Mutating a minibinder against the Wizardvirus minor tail protein

The starting design is a 78-residue minibinder that rests three helices and a loop against the minor tail protein of Wizardvirus. All structures and outcomes here are computed predictions, and none has been tested experimentally.

Target sequence, possibly one domain of the protein: MTQQPTVGRIVHYQSYGTPGGEYPPEPRAAIITEVNYTVDLEAMVQAGIDGEYVQDADGARFEPRTGPWIPIEELPKKPVVSVCVINPTGLFFKQGLPFAEEPTPGHWNWPPRTDTITVHTITDNDSTAEKIQRDQQRRMGRYTR

Starting binder: MSLSVRTKVRLIRLALALDQGKWPLLALRALAEQARPVDPEFAEQIERVIEKYEQREDAGGPPADPDDVAEEAIRVVQ

Structure prediction before any mutation:
């Protein structure tokens, strides 16, 4: 991954689709809402880091079979993102999604080109169109169509 | 080559503990990828658990609960 994920970036999320085939697997527009870091298990294996996770009164650490203890913060990490998924029927939130270069179920990927997907205000019980128009007028001016 | 049941359970618990259970399906996915060359049957078992919960989430179900995911993963390898 050569681009850095940042909050607000528009990406694709690949859904699994429904078991009954009502909706096929397909990419969805999504907006990164949070960037987090998870332990990179592949990097640990390649570095030969094998051992146990220990949690006690002094905190959490990894105790390798050989070598010094490793604070959890110092274990190899890789980025993961949380997203707001924009479906035709509504918004859903997914957390801790891994990256894939190609569309892969349960993963996020960079759009193939410079396509931009407009963020819409999330509403539970209010008029969505009214909120979107108000926000656009405040922030960025009016978009047509 | 295949891993013992005790080792499989240890690996599942380790994977989930490293992020304090925050993203249980992500942790299991990473485990399955690393296990595939050593024990492909174990990797497939883990992937079935991942798919079960991912499909529930994509169908509008709640986020996968880390405790439920751990129990299911441990159950399927025993």
């Amino acid at each position: 991954m050569t681009q850095q994920p940042t909050v607000g970036r528009i990406v694709h999320y690949q859904s699994y689709g429904t078991p009954g085939g009502e909706y096929p697997p397909e990419p969805r527009a999504a907006i990164i809402t949070e960037v987090n870091y998870t332990v990179d298990l592949e990097a640990m294996v390649q570095a030969g880091i094998d051992g146990e996770y220990v949690q006690d009164a002094d905190g959490a650490r990894f105790e390798p079979r050989t070598g010094p203890w490793i604070p959890i913060e110092e274990l190899p990490k890789k980025p993961v993102v949380s997203v707001c998924v924009i479906n035709p029927t509504g918004l859903f939130f997914k957390q801790g999604l891994p990256f894939a270069e190609e569309p892969t179920p349960g993963h996020w990927n960079w759009p193939p080109r410079t396509d931009t997907i407009t963020v819409h205000t999330i509403t539970d019980n209010d008029s969505t169109a009214e909120k979107i128009q108000r926000d656009q007028q405040r922030r960025m001016g009016r978009y047509t169509r | 080559m295949s891993l013992s049941v005790r080792t499989k359970v240890r690996l599942i618990r380790l994977a989930l503990a490293l992020d304090q259970g925050k993203w249980p399906l992500l942790a299991l996915r990473a485990l399955a990828e690393q296990a595939r060359p050593v024990d492909p049957e174990f990797a497939e078992q883990i992937e079935r658990v991942i798919e079960k919960y991912e499909q529930r989430e994509d169908a509008g179900g709640p986020p996968a609960d880390p405790d439920d995911v751990a129990e299911e993963a441990i159950r399927v390898v025993q």

The binder's first helix sets L14, A17 and L18 against a hydrophobic patch made of target V39, M44, Y53 and F62. Binder W23, in the following loop, and L26, in the second helix, lie over target T38 and V80. The third helix turns an acidic face toward target Y16 and K94. Every mutation below is in the binder, made on the best design so far.

Let's talk about W to D at position 23 and E to Q at position 57. The pair is predicted to hurt binding badly. W23 covers target residues including T38, V80 and Q95, while E57 in the third helix forms a salt bridge with target K94. The new design cannot be placed reliably, perhaps because it loses both a broad ring and a charge pair.

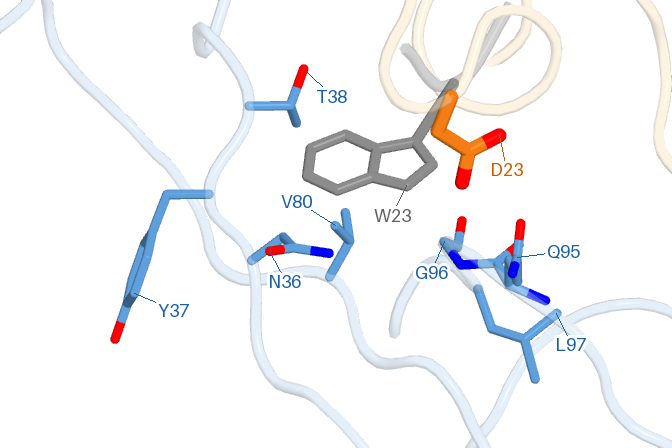
W to D at position 23 near target T38, V80 and Q95, with the old side chain gray, the new one orange and target residues blue. Only one of the repeated predictions is pictured each time, with dashes for its possible hydrogen bonds; the text counts only contacts that most of the models share.

With R to V at position 29 and E to D at position 57, the modelled complex seems far more loosely bound. R29, in the second helix, hydrogen-bonds to target Y16 and leans on target H107. Valine cannot make that bond, and aspartate may fall short of target K94, though there is no dependable pose to confirm it.

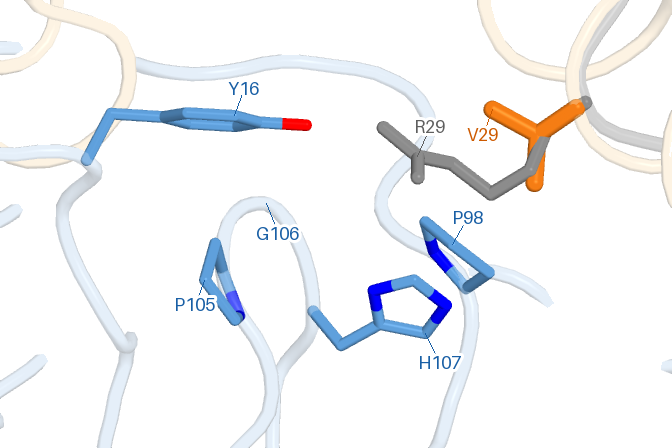
R to V at position 29, overlaid on the earlier pose beside target Y16, P98 and H107.

On the matter of L to F at position 14, L to N at position 18 and E to T at position 57, predicted binding suffers greatly. Both leucines sit on the target's hydrophobic patch, which plausibly suits a polar asparagine poorly. The charge facing target K94 also goes, and the binder's placement becomes uncertain.

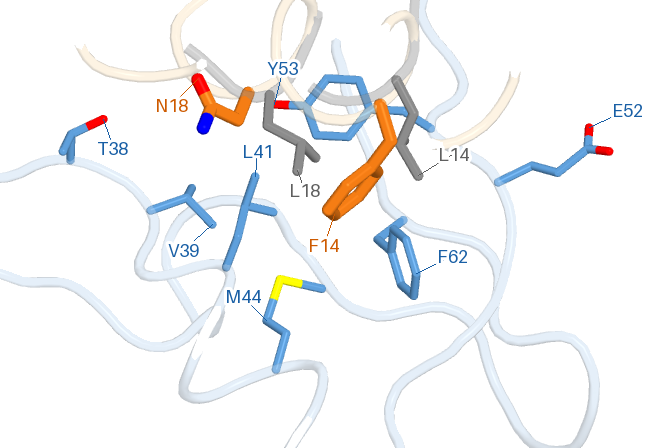
L to N at position 18 and L to F at position 14, with target V39, M44, Y53 and F62.

Let's talk about R to Y at position 29 and L to Y at position 31. They are expected to hurt binding severely. R29 reaches target Y16 and H107, whereas L31 only grazes target L41. Two bulky rings may be hard to fit on the second helix, but no trustworthy arrangement emerges to show this.

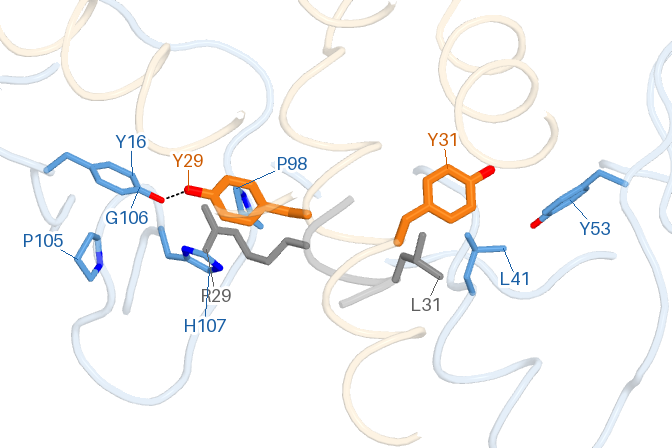
R to Y at position 29 and L to Y at position 31, with target Y16, L41 and H107.

With L to D at position 26 and E to M at position 57, the predicted complex seems much looser. L26 nestles against target T38, V80 and P98, a largely nonpolar spot where burying a charge should be costly. Methionine also cannot keep the salt bridge to target K94, and the design finds no convincing position.

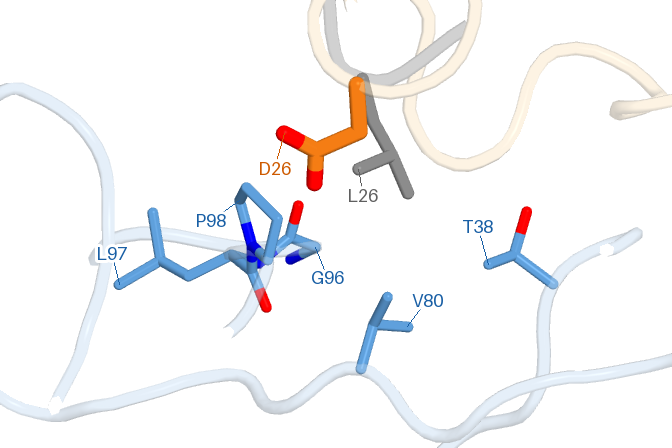
L to D at position 26, overlaid on the earlier pose beside target T38, V80 and P98.

On the matter of R to P at position 10 and Q to N at position 34, computed binding suffers. R10 pairs with target D50 and hydrogen-bonds to the backbone of target G51. Proline keeps neither contact and may distort the first helix. In the second helix, Q34 spans target L41, E42 and V45, of which the shorter asparagine reaches only E42.

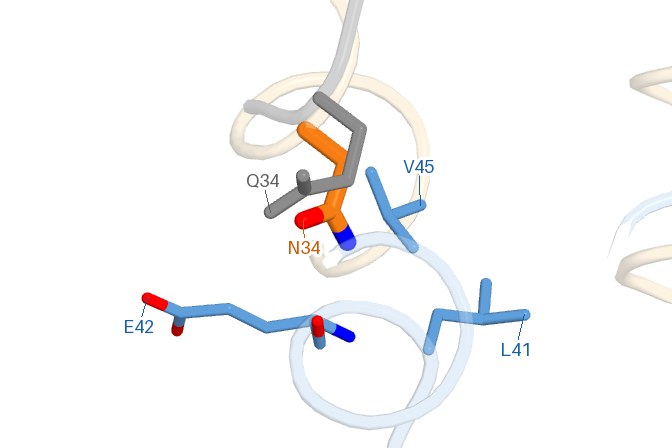
Q to N at position 34, with target L41, E42 and V45.

Let's talk about K to Q at position 22 and A to S at position 30. They help predicted binding, and both are carried forward. Loop position 22 has no lasting target contact either way. Serine keeps alanine's contact with target L41 and adds a hydrogen bond to target K78, which may contribute, although binder D19 loses its hold on target T38.

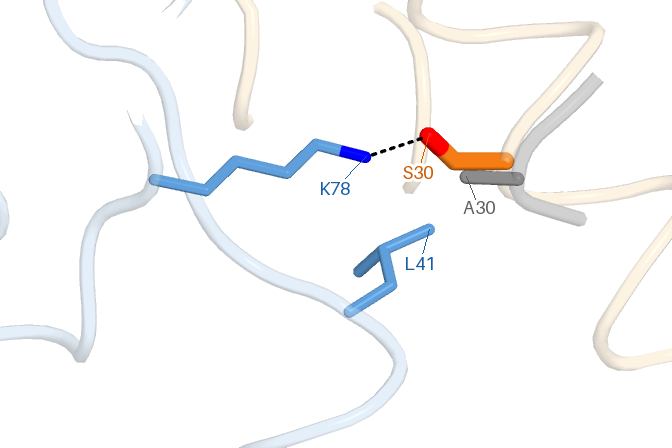
A to S at position 30, with target L41 and K78.

With L to Q at position 14, Q to K at position 20 and W to N at position 23, the modelled complex seems far more loosely bound. Binder Q20 only brushes the target, but L14 rests on target Y53 and W23 covers the surface around target V80. Making both polar may remove too much hydrophobic contact, and no reliable pose remains.

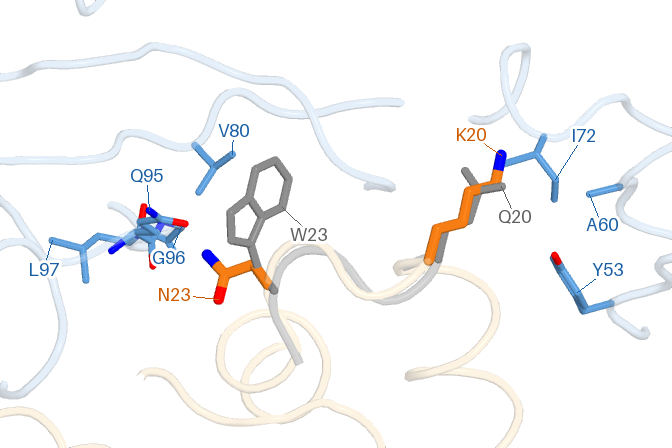
W to N at position 23 and Q to K at position 20, overlaid on the earlier pose beside target Y53, I72, V80 and Q95.

On the matter of L to V at position 18, E to D at position 54 and E to R at position 57, predicted binding suffers heavily. L18 touches target V39 and M44, and both glutamates pair with target K94. The new placement is unclear, but two side chains lose reach, and arginine could repel that lysine.

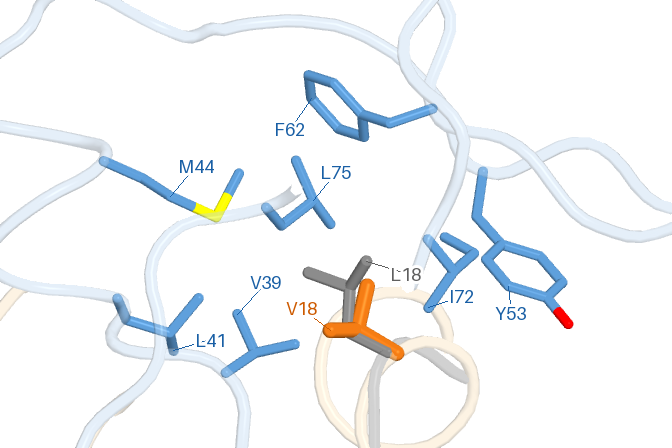
L to V at position 18, overlaid on the earlier pose beside target V39, M44 and F62.

Let's talk about S to R at position 30 and D to E at position 58. Together they hurt computed binding greatly. S30 bonds to target K78, while D58 in the third helix engages target Y13, Y16 and K94. A long, positive arginine beside target K78 is a reasonable suspect, though the structure is too uncertain to tell.

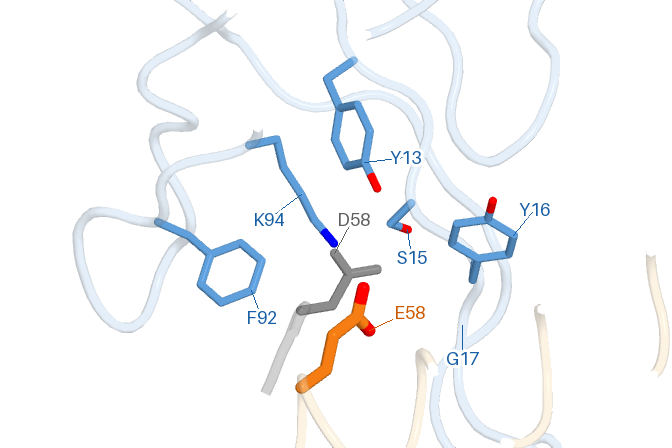
D to E at position 58, with target Y13, Y16 and K94.

With L to D at position 14, W to L at position 23 and Q to E at position 55, the predicted complex seems much looser. The original residues touch target Y53, the V80 area, and Y16 and P19, respectively. Two new charges against ring surfaces, plus a smaller loop residue, could explain why the binder has no clear seat.

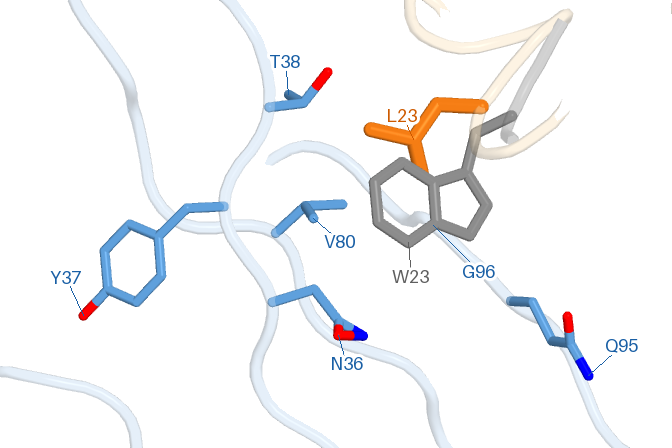
W to L at position 23, overlaid on the earlier pose beside target N36, T38 and V80.

On the matter of W to S at position 23 and Q to A at position 34, expected binding suffers sharply. Both side chains shrink, probably giving up contact around target V80 and along the target helix bearing L41, E42 and V45. The resulting pose is too doubtful to interpret.

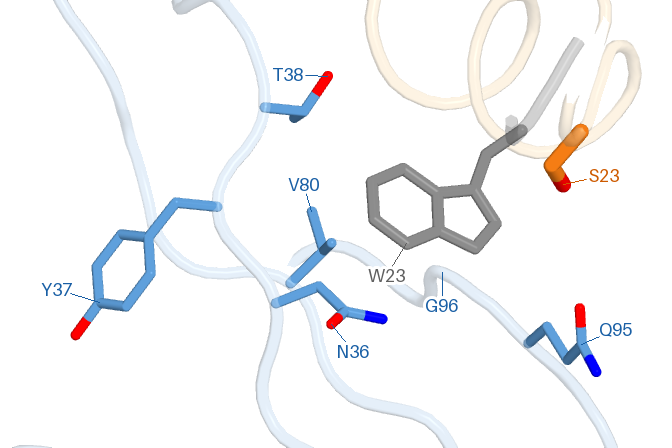
W to S at position 23, with target T38, V80 and Q95.

Let's talk about R to K at position 10 and A to F at position 27. They are predicted to hurt binding. R10 now pairs with target E52 and bonds to the backbone of target G51, and lysine retains only the salt bridge. Where alanine skims target L41, phenylalanine meets target T38, V39 and L41. Binder L26 loses contact with target T38, so the ring may be displacing its neighbour.

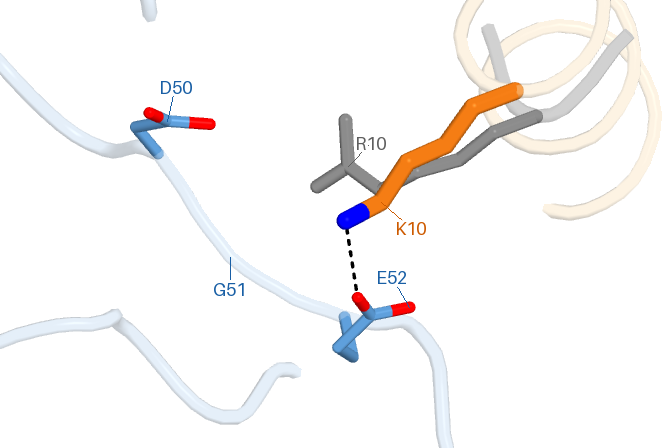
R to K at position 10, with target D50, G51 and E52.

With D to N at position 19, Q to V at position 34 and I to V at position 50, the modelled complex seems more tightly bound, and all three are kept. D19, in the first helix, hardly reaches target T38, whereas asparagine hydrogen-bonds to it and to the backbone of target V39. V34 keeps glutamine's partners and may better suit nonpolar target L41 and V45. Position 50 gives up a faint contact with target Y16, and binder Q55 leaves target P19. The credit cannot be assigned to any one mutation.

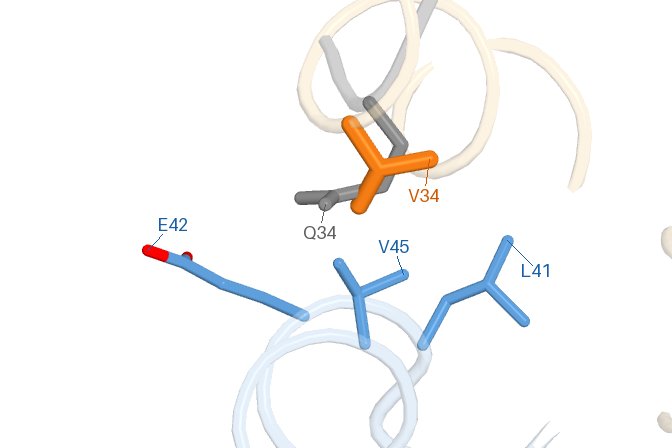
Q to V at position 34, with target L41, E42 and V45.

On the matter of L to Y at position 18 and S to G at position 30, predicted binding suffers greatly. Tyrosine gains target L41, Y53 and L75 but loses M44, and binder N19 drops its bond to the backbone of target V39. Glycine nearly loses target L41 and may destabilize the second helix. Touching more residues need not mean fitting better.

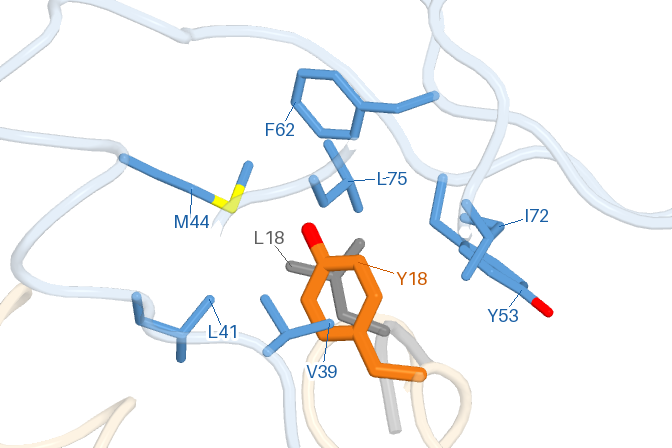
L to Y at position 18, with target V39, M44, Y53, F62 and L75.

Let's talk about A to I at position 17 and W to N at position 23. They leave computed binding about the same, and neither is kept. Isoleucine rests on target Y53, as alanine does. Asparagine trades tryptophan's broad contact for hydrogen bonds to the backbone of target Q95 and G96, and binder Q22 gains one to the backbone of target Y37. These may offset the missing ring and two lost links, binder R10 to target D50 and binder N19 to target V39.

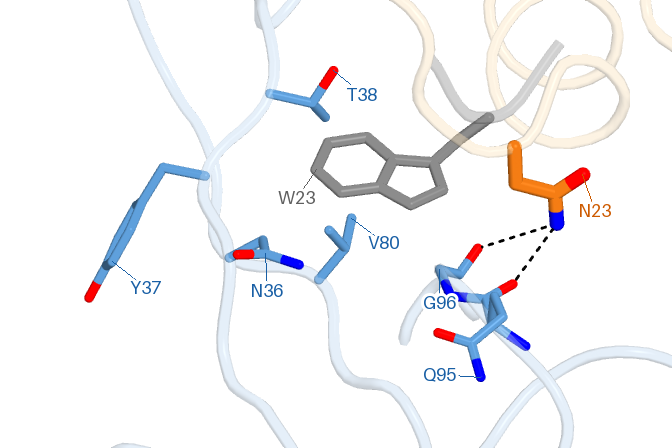
W to N at position 23, with target Y37, V80, Q95 and G96.

With W to L at position 23 and L to D at position 26, the predicted complex seems far looser. Both original residues cover target T38 and V80, so shrinking one and charging the other probably undermines that shared patch. As with the earlier design containing D26, no credible pose appears.

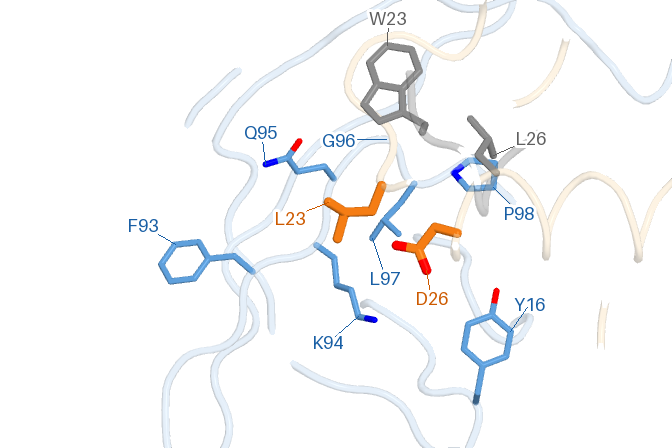
W to L at position 23 and L to D at position 26, with target Q95, G96 and P98.

On the matter of L to V at position 18 and Q to F at position 55, modelled binding suffers badly. Valine keeps target V39 and gains L75 but loses M44 and F62. Phenylalanine holds target Y16 and adds P19, while binder N19 and E54 also gain contacts. Poorer filling of the hydrophobic patch may outweigh those gains.

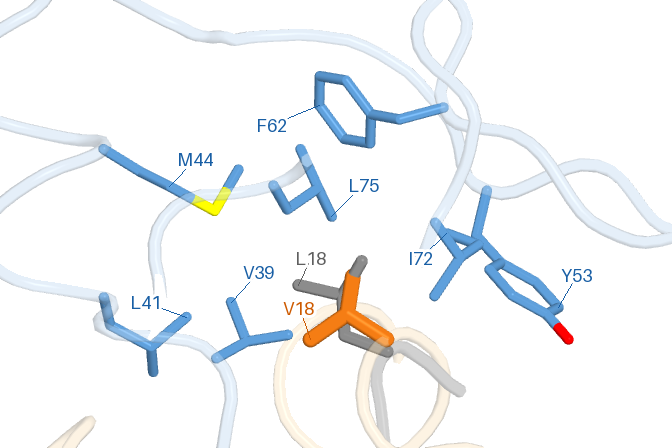
L to V at position 18, with target V39, M44, F62 and L75.

Let's talk about R to H at position 29 and D to E at position 58. They help predicted binding, and both are kept. Histidine stays against target P98 and H107, exchanging a hydrogen bond to target Y16 for one to H107. E58 loses the salt bridge to target K94 but keeps target Y13, adds contact with target S15, Y16 and F92, and bonds to that Y16's backbone. Binder E57 also gains target F92. Since E58 fares poorly alongside R30, that earlier loss may owe more to the arginine, although the backgrounds differ.

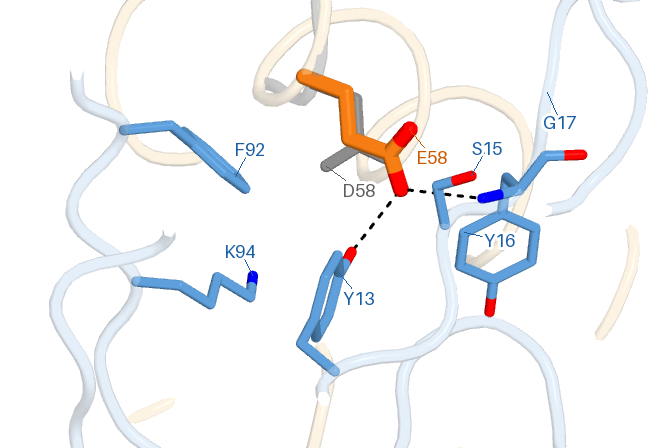
D to E at position 58, with target Y13, S15, Y16, F92 and K94.

The best design overall is predicted to bind far better than the start. It carries D to N at position 19, K to Q at 22, R to H at 29, A to S at 30, Q to V at 34, I to V at 50 and D to E at 58.

Final binder: MSLSVRTKVRLIRLALALNQGQWPLLALHSLAEVARPVDPEFAEQIERVVEKYEQREEAGGPPADPDDVAEEAIRVVQ

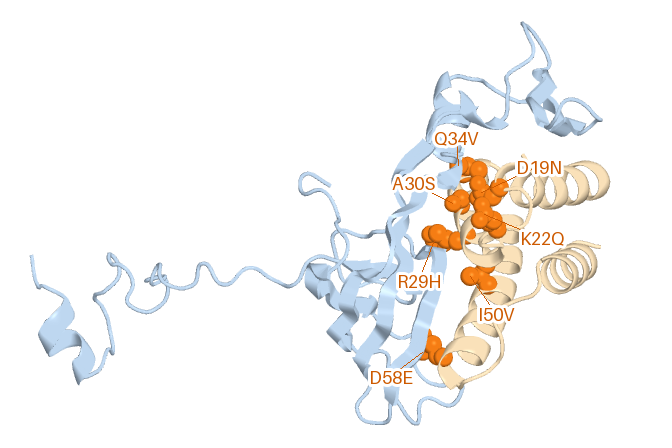
The whole final complex, with the target pale blue, the binder pale orange and side chains that differ from the start as orange spheres.

The predictions favor a hydrophobic centre: binder L14 and L18 on the patch around target M44, Y53 and F62, L26 over target V80 and P98, and V34 against target L41 and V45. Tryptophan is the safest choice at position 23, although asparagine holds level in one design where it bonds to the target backbone.

Around that centre, they favor polar side chains with the reach to meet a partner: binder R10 by target D50 and E52, N19 at target T38 and V39, H29 at target H107, E54 and E57 at target K94, and E58 at target Y13 and Y16. A small serine suits position 30. They disfavor polar residues at 14, replacing leucine at 18, aspartate at 26, proline or lysine at 10, arginine or glycine at 30, and giving up glutamate at 57. Each of these preferences is inferred from mutations made in combination.